The target is the putative universal stress protein UspA from Nonlabens ulvanivorans.

Target sequence: MHVIKNAKVPVIGVPQNYRFKQPKEILFTTDYHTNENHIGMELLEDICNKNISRLIFLNAYEGSSLTQQQVANMESLDVFFKRDAHLTQIAKGMDVLEAMEDFQSRHGIDLLVLVHNKHNFFENLLFKPVVKKVVHHSDVPFFILPN

Starting minibinder sequence: SPEYVVIRIQPLKGGKATVILYFLDDDDDDEDDDDGLKIEVEFENPDDLFDKILAKFTKEYNELKNNPNLSKEDKKELKLLKIGRKFIKALLEN

Structure prediction before any mutation:
Amino acid sequence: MHVIKNAKVPVIGVPQNYRFKQPKEILFTTDYHTNENHIGMELLEDICNKNISRLIFLNAYEGSSLTQQQVANMESLDVFFKRDAHLTQIAKGMDVLEAMEDFQSRHGIDLLVLVHNKHNFFENLLFKPVVKKVVHHSDVPFFILPN
Amino acid sequence: SPEYVVIRIQPLKGGKATVILYFLDDDDDDEDDDDGLKIEVEFENPDDLFDKILAKFTKEYNELKNNPNLSKEDKKELKLLKIGRKFIKALLEN
């Protein structure tokens, strides 16, 4: 799926059996290498605001503390989404896909948000396997912020 | 068989955007992805972009749905628009 890997615009995936559902619970998986200036972040905030969504930031912690820059990015996102209900979750001892699957096993999610950048599974040739795993584990639309 | 519809929004200068819809296919050899439905959208500000997309999807969907002589490609486009329209409508519902 080279279209998604090279896109500089938001990409939306909608399951073929999608049923009408306002996105009230939005899962945003991030390693905090992004901040509010990332392409598509304003659009995500508009979606949250228009739907009175709760935005859940999910960080997969694999044993390294967040750097000072990652903490700054996290704080910037907290400020940017100030008018929206939001919270942070840390999934200890898991990679991104494990964290997503684990969270979705316990919580209903209406929209999954992912970031395409060099610091996560989307950076190179791993996008298609990750998308296929997401597709196999949920019938949830996804929204990919470009790098 | 396809599991997802992909919607790609490509903003252009001058209050225009290209919206591309296609089915996400399991086939690894699909490196030539130019068989998607392309729709041009005009908007006056970023706040109304999704409203304009919905209006355009709805117009195109109704035109195809009301045509008694749909080709195989028209039926594919009708399905893309049906799914895309439902999703964009859900984003705008408040």
């Amino acid at each position: 799926m080279h279209v998604i890997k090279n896109a500089k615009v938001p990409v939306i995936g909608v399951p073929q059996n999608y049923r009408f559902k306002q996105p009230k619970e939005i899962l945003f998986t991030t390693d905090y290498h992004t901040n509010e200036n990332h392409i598509g972040m304003e659009l995500l905030e508009d979606i949250c605001n228009k739907n009175i969504s709760r935005l859940i930031f999910l960080n997969a912690y694999e044993g390294s503390s967040l750097t000072q820059q990652q903490v700054a990015n996290m704080e910037s996102l907290d400020v940017f989404f100030k008018r929206d209900a939001h919270l942070t979750q840390i999934a200890k001892g898991m990679d991104v896909l494990e964290a997503m699957e684990d969270f979705q096993s316990r919580h209903g999610i209406d929209l999954l948000v992912l970031v395409h950048n060099k610091h996560n599974f989307f950076e190179n040739l791993l996008f298609k396997p990750v998308v296929k795993k997401v597709v196999h584990h949920s019938d949830v639309p996804f929204f990919i912020l470009p790098n | 068989s396809p599991e997802y519809v992909v919607i790609r929004i490509q903003p252009l200068k001058g209050g225009k955007a290209t919206v591309i819809l296609y089915f996400l296919d399991d086939d690894d050899d699909d490196e030539d992805d130019d068989d998607g439905l392309k729709i041009e959208v005009e908007f006056e500000n970023p706040d109304d972009l999704f409203d304009k997309i919905l209006a355009k999807f709805t117009k195109e969907y109704n035109e195809l749905k009301n045509n008694p002589n749909l080709s195989k490609e028209d039926k594919k486009e009708l399905k893309l628009l049906k799914i895309g329209r439902k999703f964009i409508k859900a984003l705008l519902e408040n």

All structures and binding effects described here are predicted by computation, and none has been measured.

## Variant 1

The substitutions are V5→I and L91→K. V5, in the binder's first strand, pairs backbone to backbone with target V14. L91, in its second helix, rests on target I47 and makes a backbone hydrogen bond with target N51.

The variant ranks far worse than the starting design. The strand pairing and the I47 contact survive, but the N51 bond disappears, the binder shifts, and contacts with target I12, L43 and L111 are lost. Lysine may suit this hydrophobic spot poorly, though either substitution could be responsible.

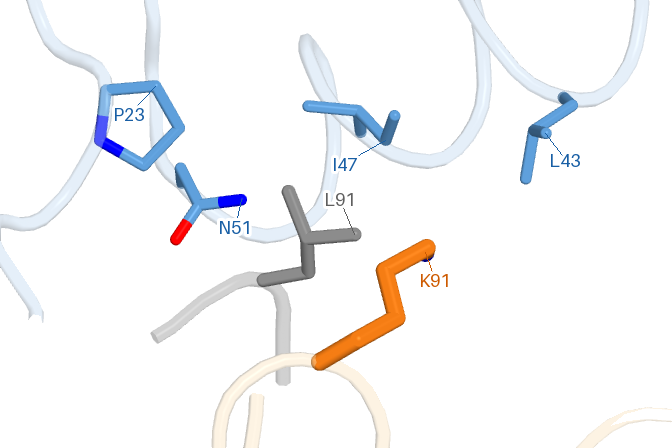
L91→K beside target P23, L43, I47 and N51, with the old side chain gray, the new one orange and target residues blue. The close-ups each come from a single predicted structure, whose polar contacts are dashed; the text counts only contacts that most of the models share.

## Variant 2

Next come I7→E and L24→Y. Binder I7 pairs with the backbone of target I12 and also packs against that residue, while L24, in the second strand, only grazes target V131.

By the model, this variant is much less likely to bind, and it cannot be placed reliably on the target. A charge against hydrophobic I12 is a plausible cause, although the bulkier tyrosine may contribute.

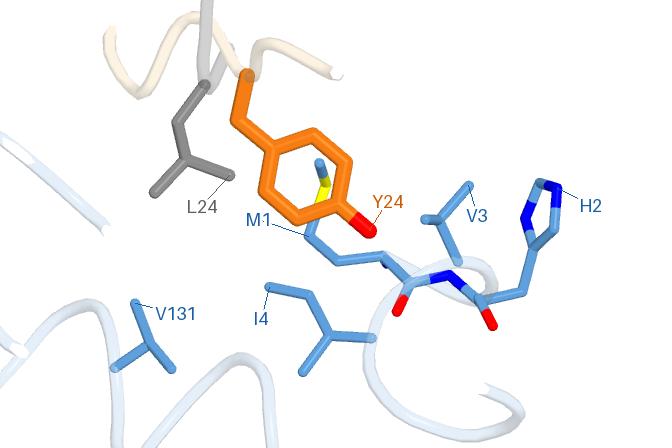
L24→Y laid onto the parent's pose, near target V3, I4 and V131.

## Variant 3

I83→K and A90→S both alter the binder's second helix, where I83 lies against target V14 and Q16, and A90 against target F20.

The result is far inferior by the score, with no dependable binding mode. Both substitutions make nonpolar contacts more polar, and burying lysine beside V14 seems the costlier change.

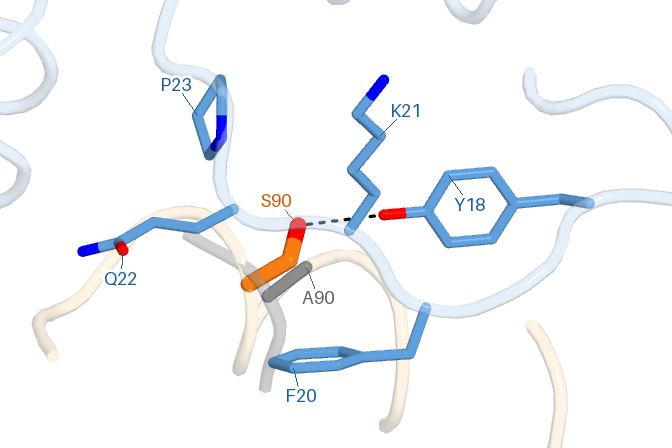
A90→S with target Y18, F20, K21, Q22 and P23.

## Variant 4

Here R8→P and I9→Q join A90→S. Binder R8 and I9 are first-strand residues that brush the target between V9 and I12, and A90 touches target F20.

The variant ranks far below the parent sequence, and its placement is uncertain. Proline lacks a backbone NH and tends to distort strands, so it may disrupt pairing with the target, but its effect is not isolated.

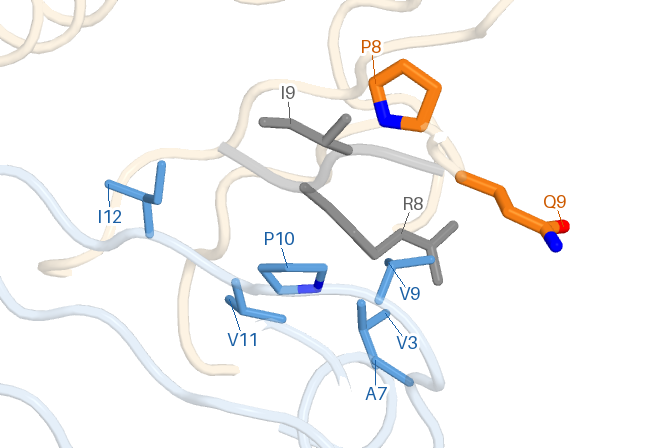
R8→P and I9→Q laid onto the parent's pose, beside target V9, P10, V11 and I12.

## Variant 5

This variant combines I9→R, F50→P and F87→H. Binder I9 makes only light contact. F50, in the first helix, packs against target L43 and I47, and F87, in the second, nestles among target I12, V14, Y18, L111 and P141.

Binding is much less likely by the model, which finds no convincing arrangement. Losing both phenylalanines probably strips away hydrophobic packing, and proline may also deform the helix.

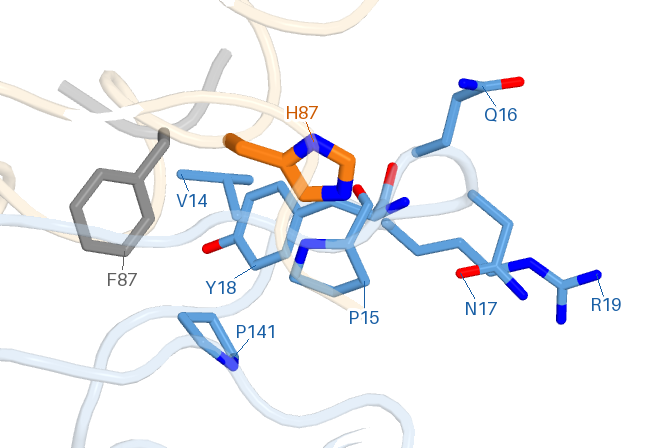
F87→H laid onto the parent's pose, near target V14, Y18 and P141.

## Variant 6

V5→Y changes the binder residue paired with target V14, and N94→Q changes the last residue, which has no lasting target contact.

This pair ranks far worse and yields no trustworthy complex. Since N94→Q is a mild change at a loose end, tyrosine is the likelier cause. Both larger residues tried at position 5 appear in much poorer variants, suggesting limited room.

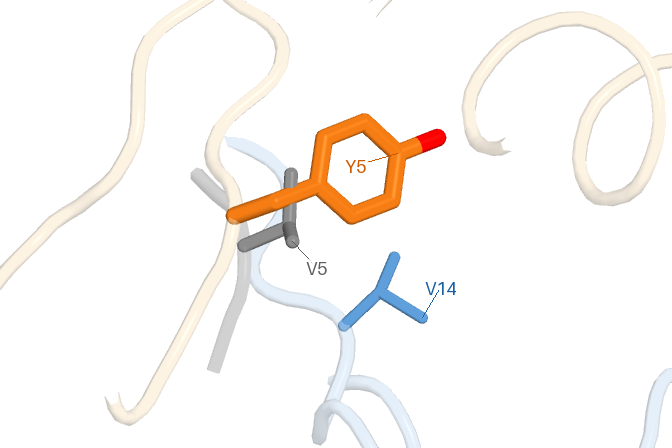
V5→Y beside target V14.

## Variant 7

The substitutions are P11→Y, L24→M and D33→E. Binder P11 sits against target V9, L24 skims target V131, and the loop residue D33 has no steady partner.

The score is about level with that of the parent sequence, which is retained. Y11 now reaches target P10 and I39, M24 meets target K128 and V131, and E33 brushes target I4. Added contacts do not necessarily improve a design.

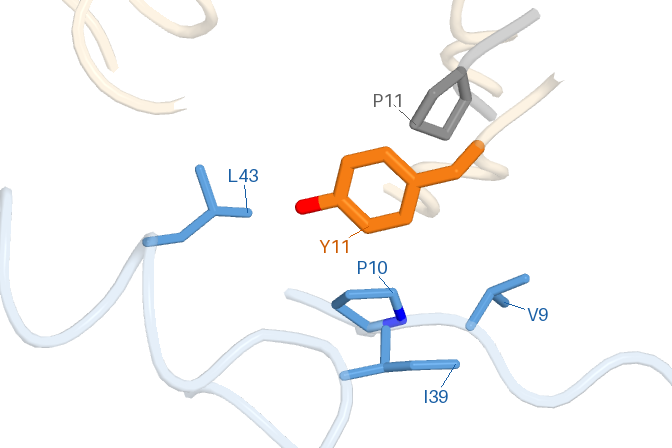
P11→Y with target V9, P10, I39 and L43.

## Variant 8

Y4→F, E31→F and D47→S are made together. Binder Y4 packs against target G13, V14, P15, V135 and F142, and hydrogen-bonds to the backbone of target V140. E31 is in a loop without a steady contact, and D47, in the first helix, lies near the like charge of target D46.

The variant is superior by the score and becomes the parent sequence. F4 keeps the packing without the hydrogen bond, F31 lies against target K128, and S47 has no steady contact. Relief of charge repulsion and added nonpolar surface may both help, but their shares cannot be separated.

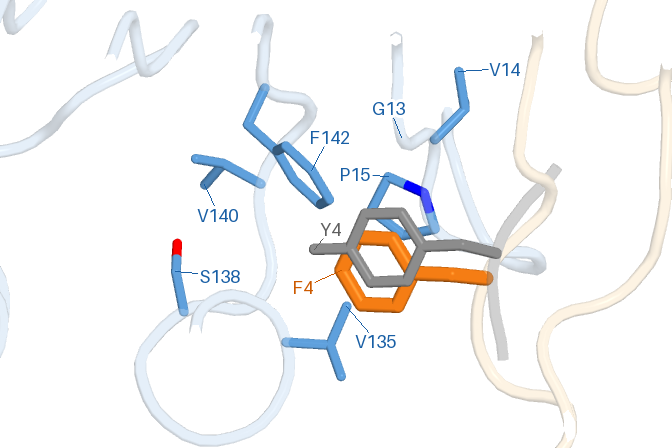
Y4→F among target G13, V14, P15, V135, V140 and F142.

## Variant 9

P11→A accompanies K86→F and A90→S. In the parent, these binder positions touch target V9, Y18 and F20, respectively.

The ranking barely moves, so none is kept. A11 makes only glancing contacts, F86 stays on Y18, and S90 adds a hydrogen bond to Y18 while still touching F20. Serine is tolerated here, which points toward the other substitutions as the trouble in variants 3 and 4.

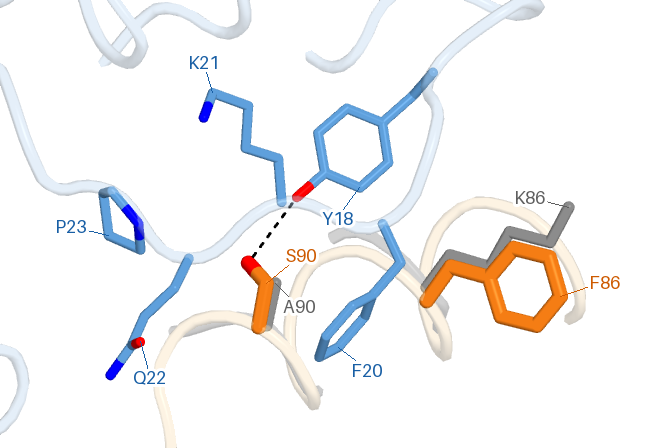
A90→S and K86→F beside target Y18, F20 and K21.

## Variant 10

E3→I and V5→T lie in the binder's first strand, where E3 and V5 pair with the backbones of target Q16 and V14.

By the model, this variant is more likely to bind, and it becomes the parent sequence. Both pairings persist, and I3 adds packing against target V135. Elsewhere, binder P11 and F43 gain target I39, and I83 trades target Q16 for F20, while contacts from K86 to target Y18 and from F87 to target L111 lapse. Isoleucine and threonine both favor strands, and threonine is about valine's size, so the pair may add hydrophobic contact without crowding.

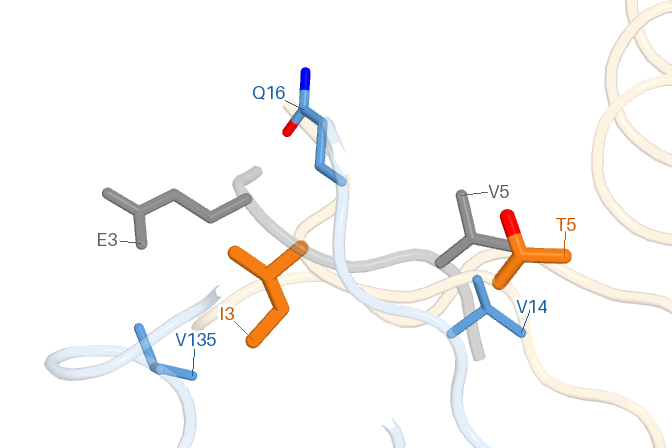
E3→I and V5→T with target V14, Q16 and V135.

## Variant 11

Next are V6→M, D29→Y and K86→L. Binder V6 grazes target V11 and I12, D29 in the loop grazes target K128 and V131, and K86 now rests on target F20.

The variant ranks about the same and is set aside. M6 reaches target G13 and F142, Y29 remains in light contact, and L86 stays on F20. Binder R8 gains target V11 as F31 loses it, so the changes may offset one another.

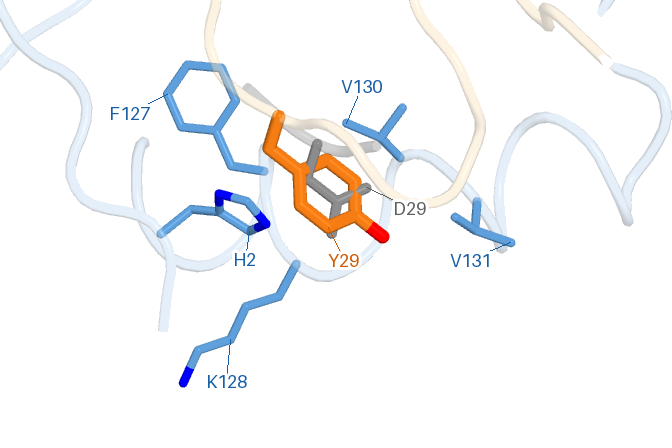
D29→Y near target F127, K128 and V131.

## Variant 12

This variant carries Q10→Y, F87→Y and L92→I. Binder Q10 touches target V9, F87 sits among target I12, V14, Y18, F20 and P141, and L92 lies against target K50.

It is neither superior nor inferior by the score, and the parent stands. Each new residue keeps its predecessor's partners, though binder F31 and A90 lose some packing. The site around position 87 apparently accommodates an added hydroxyl.

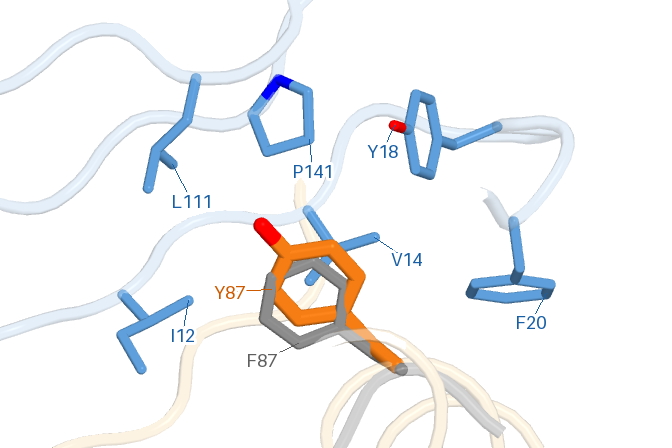
F87→Y among target I12, V14, Y18, F20 and P141.

## Variant 13

P2→K and D28→E alter binder loops. P2 only brushes target Q16, and D28 has no stable contact in this parent.

The modelled likelihood of binding is essentially unchanged, and neither is adopted. K2 forms a salt bridge with target D139 and hydrogen bonds to the backbones of target H136 and S138, while E28 finds no partner. Binder I3, F4 and I7 each lose some packing, which may cancel the polar gains.

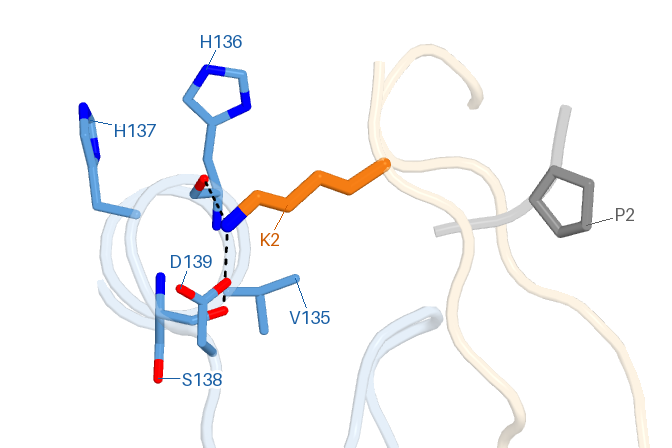
P2→K near target H136, S138 and D139, with the old binder laid onto the new pose.

## Variant 14

I7→A, D51→E and F87→M are combined. Binder I7 pairs with and packs on target I12, D51 in the first helix forms a salt bridge with target K50, and F87 occupies the patch around target V14 and Y18.

The variant ranks roughly alongside the parent, which is kept. A7 preserves only the backbone pairing, the salt bridge vanishes, and M87 retains just I12 and V14. The contacts do not explain why these losses cost so little, but at position 7 the backbone may matter more than side-chain size.

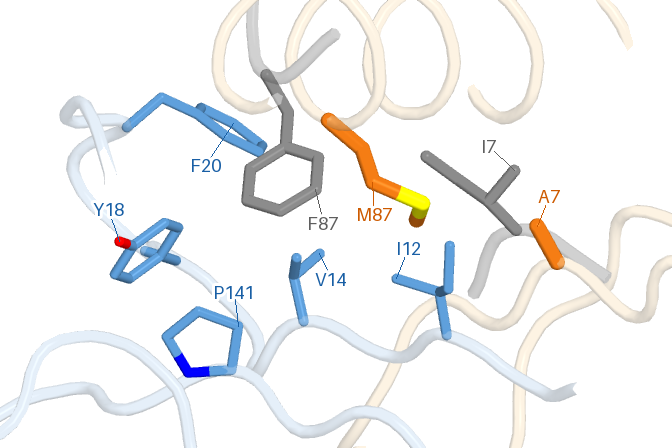
F87→M and I7→A with target I12, V14, Y18, F20 and P141.

## Variant 15

The substitutions are I9→P, D51→V and I83→V. Binder I9 pairs with the backbone of target P10, D51 bridges to target K50, and I83 packs against target V14 and F20.

The variant is far inferior by the score, with no reliable placement. The salt bridge seemed dispensable in variant 14, so proline's disruption of the strand is a stronger suspect. Valine's weak preference for helices could also matter at 51 and 83.

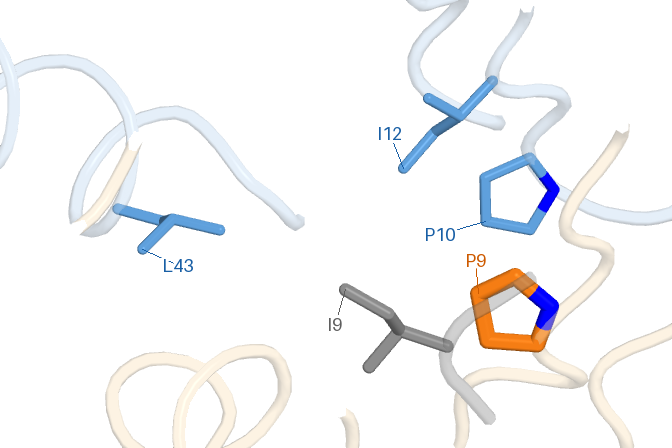
I9→P beside target P10, I12 and L43.

## The best design

Variant 10 is the best overall. It carries E3→I, Y4→F, V5→T, E31→F and D47→S, ranks far better than the starting design, and has a confidently predicted interface.

Final sequence: SPIFTVIRIQPLKGGKATVILYFLDDDDDDFDDDDGLKIEVEFENPSDLFDKILAKFTKEYNELKNNPNLSKEDKKELKLLKIGRKFIKALLEN

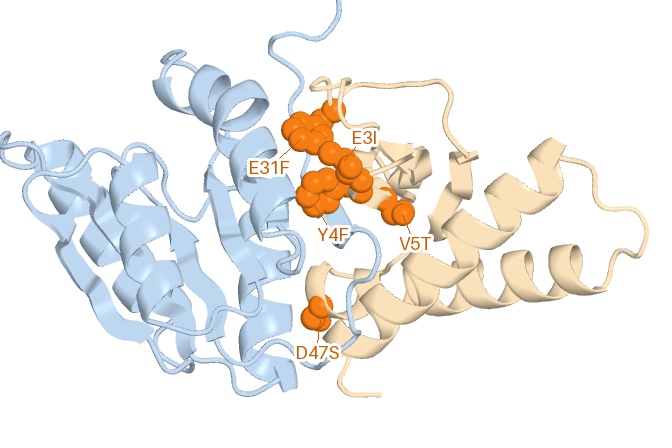
The final complex, with the target pale blue, the binder pale orange and side chains that differ from the start as orange spheres.

## What the predictions favor

The predictions favor an unbroken binder strand, with positions 3, 5, 7 and 9 pairing with target Q16, V14, I12 and P10. Along it, they favor isoleucine at 3 against target V135, phenylalanine at 4 against target P15, V135 and F142, a compact residue at 5 and a nonpolar one at 7.

Hydrophobic side chains carry most of the remaining interface. Binder F31 covers target V11, V131, F142 and I144, while F50 and L91 meet the target helix around L43 and I47. I83 and F87 cover target V14 and F20, with tyrosine or methionine tolerated at 87. An uncharged residue at 47 avoids repulsion from target D46.

The changes to avoid appear to be proline within the pairing strand or first helix, bulk at 5, and charge at 7, 83 or 91. Isoleucine is also the safer choice at 9 and 83, since every replacement there came in a much poorer variant. All of these substitutions were tried in combination, so their individual effects remain inferences.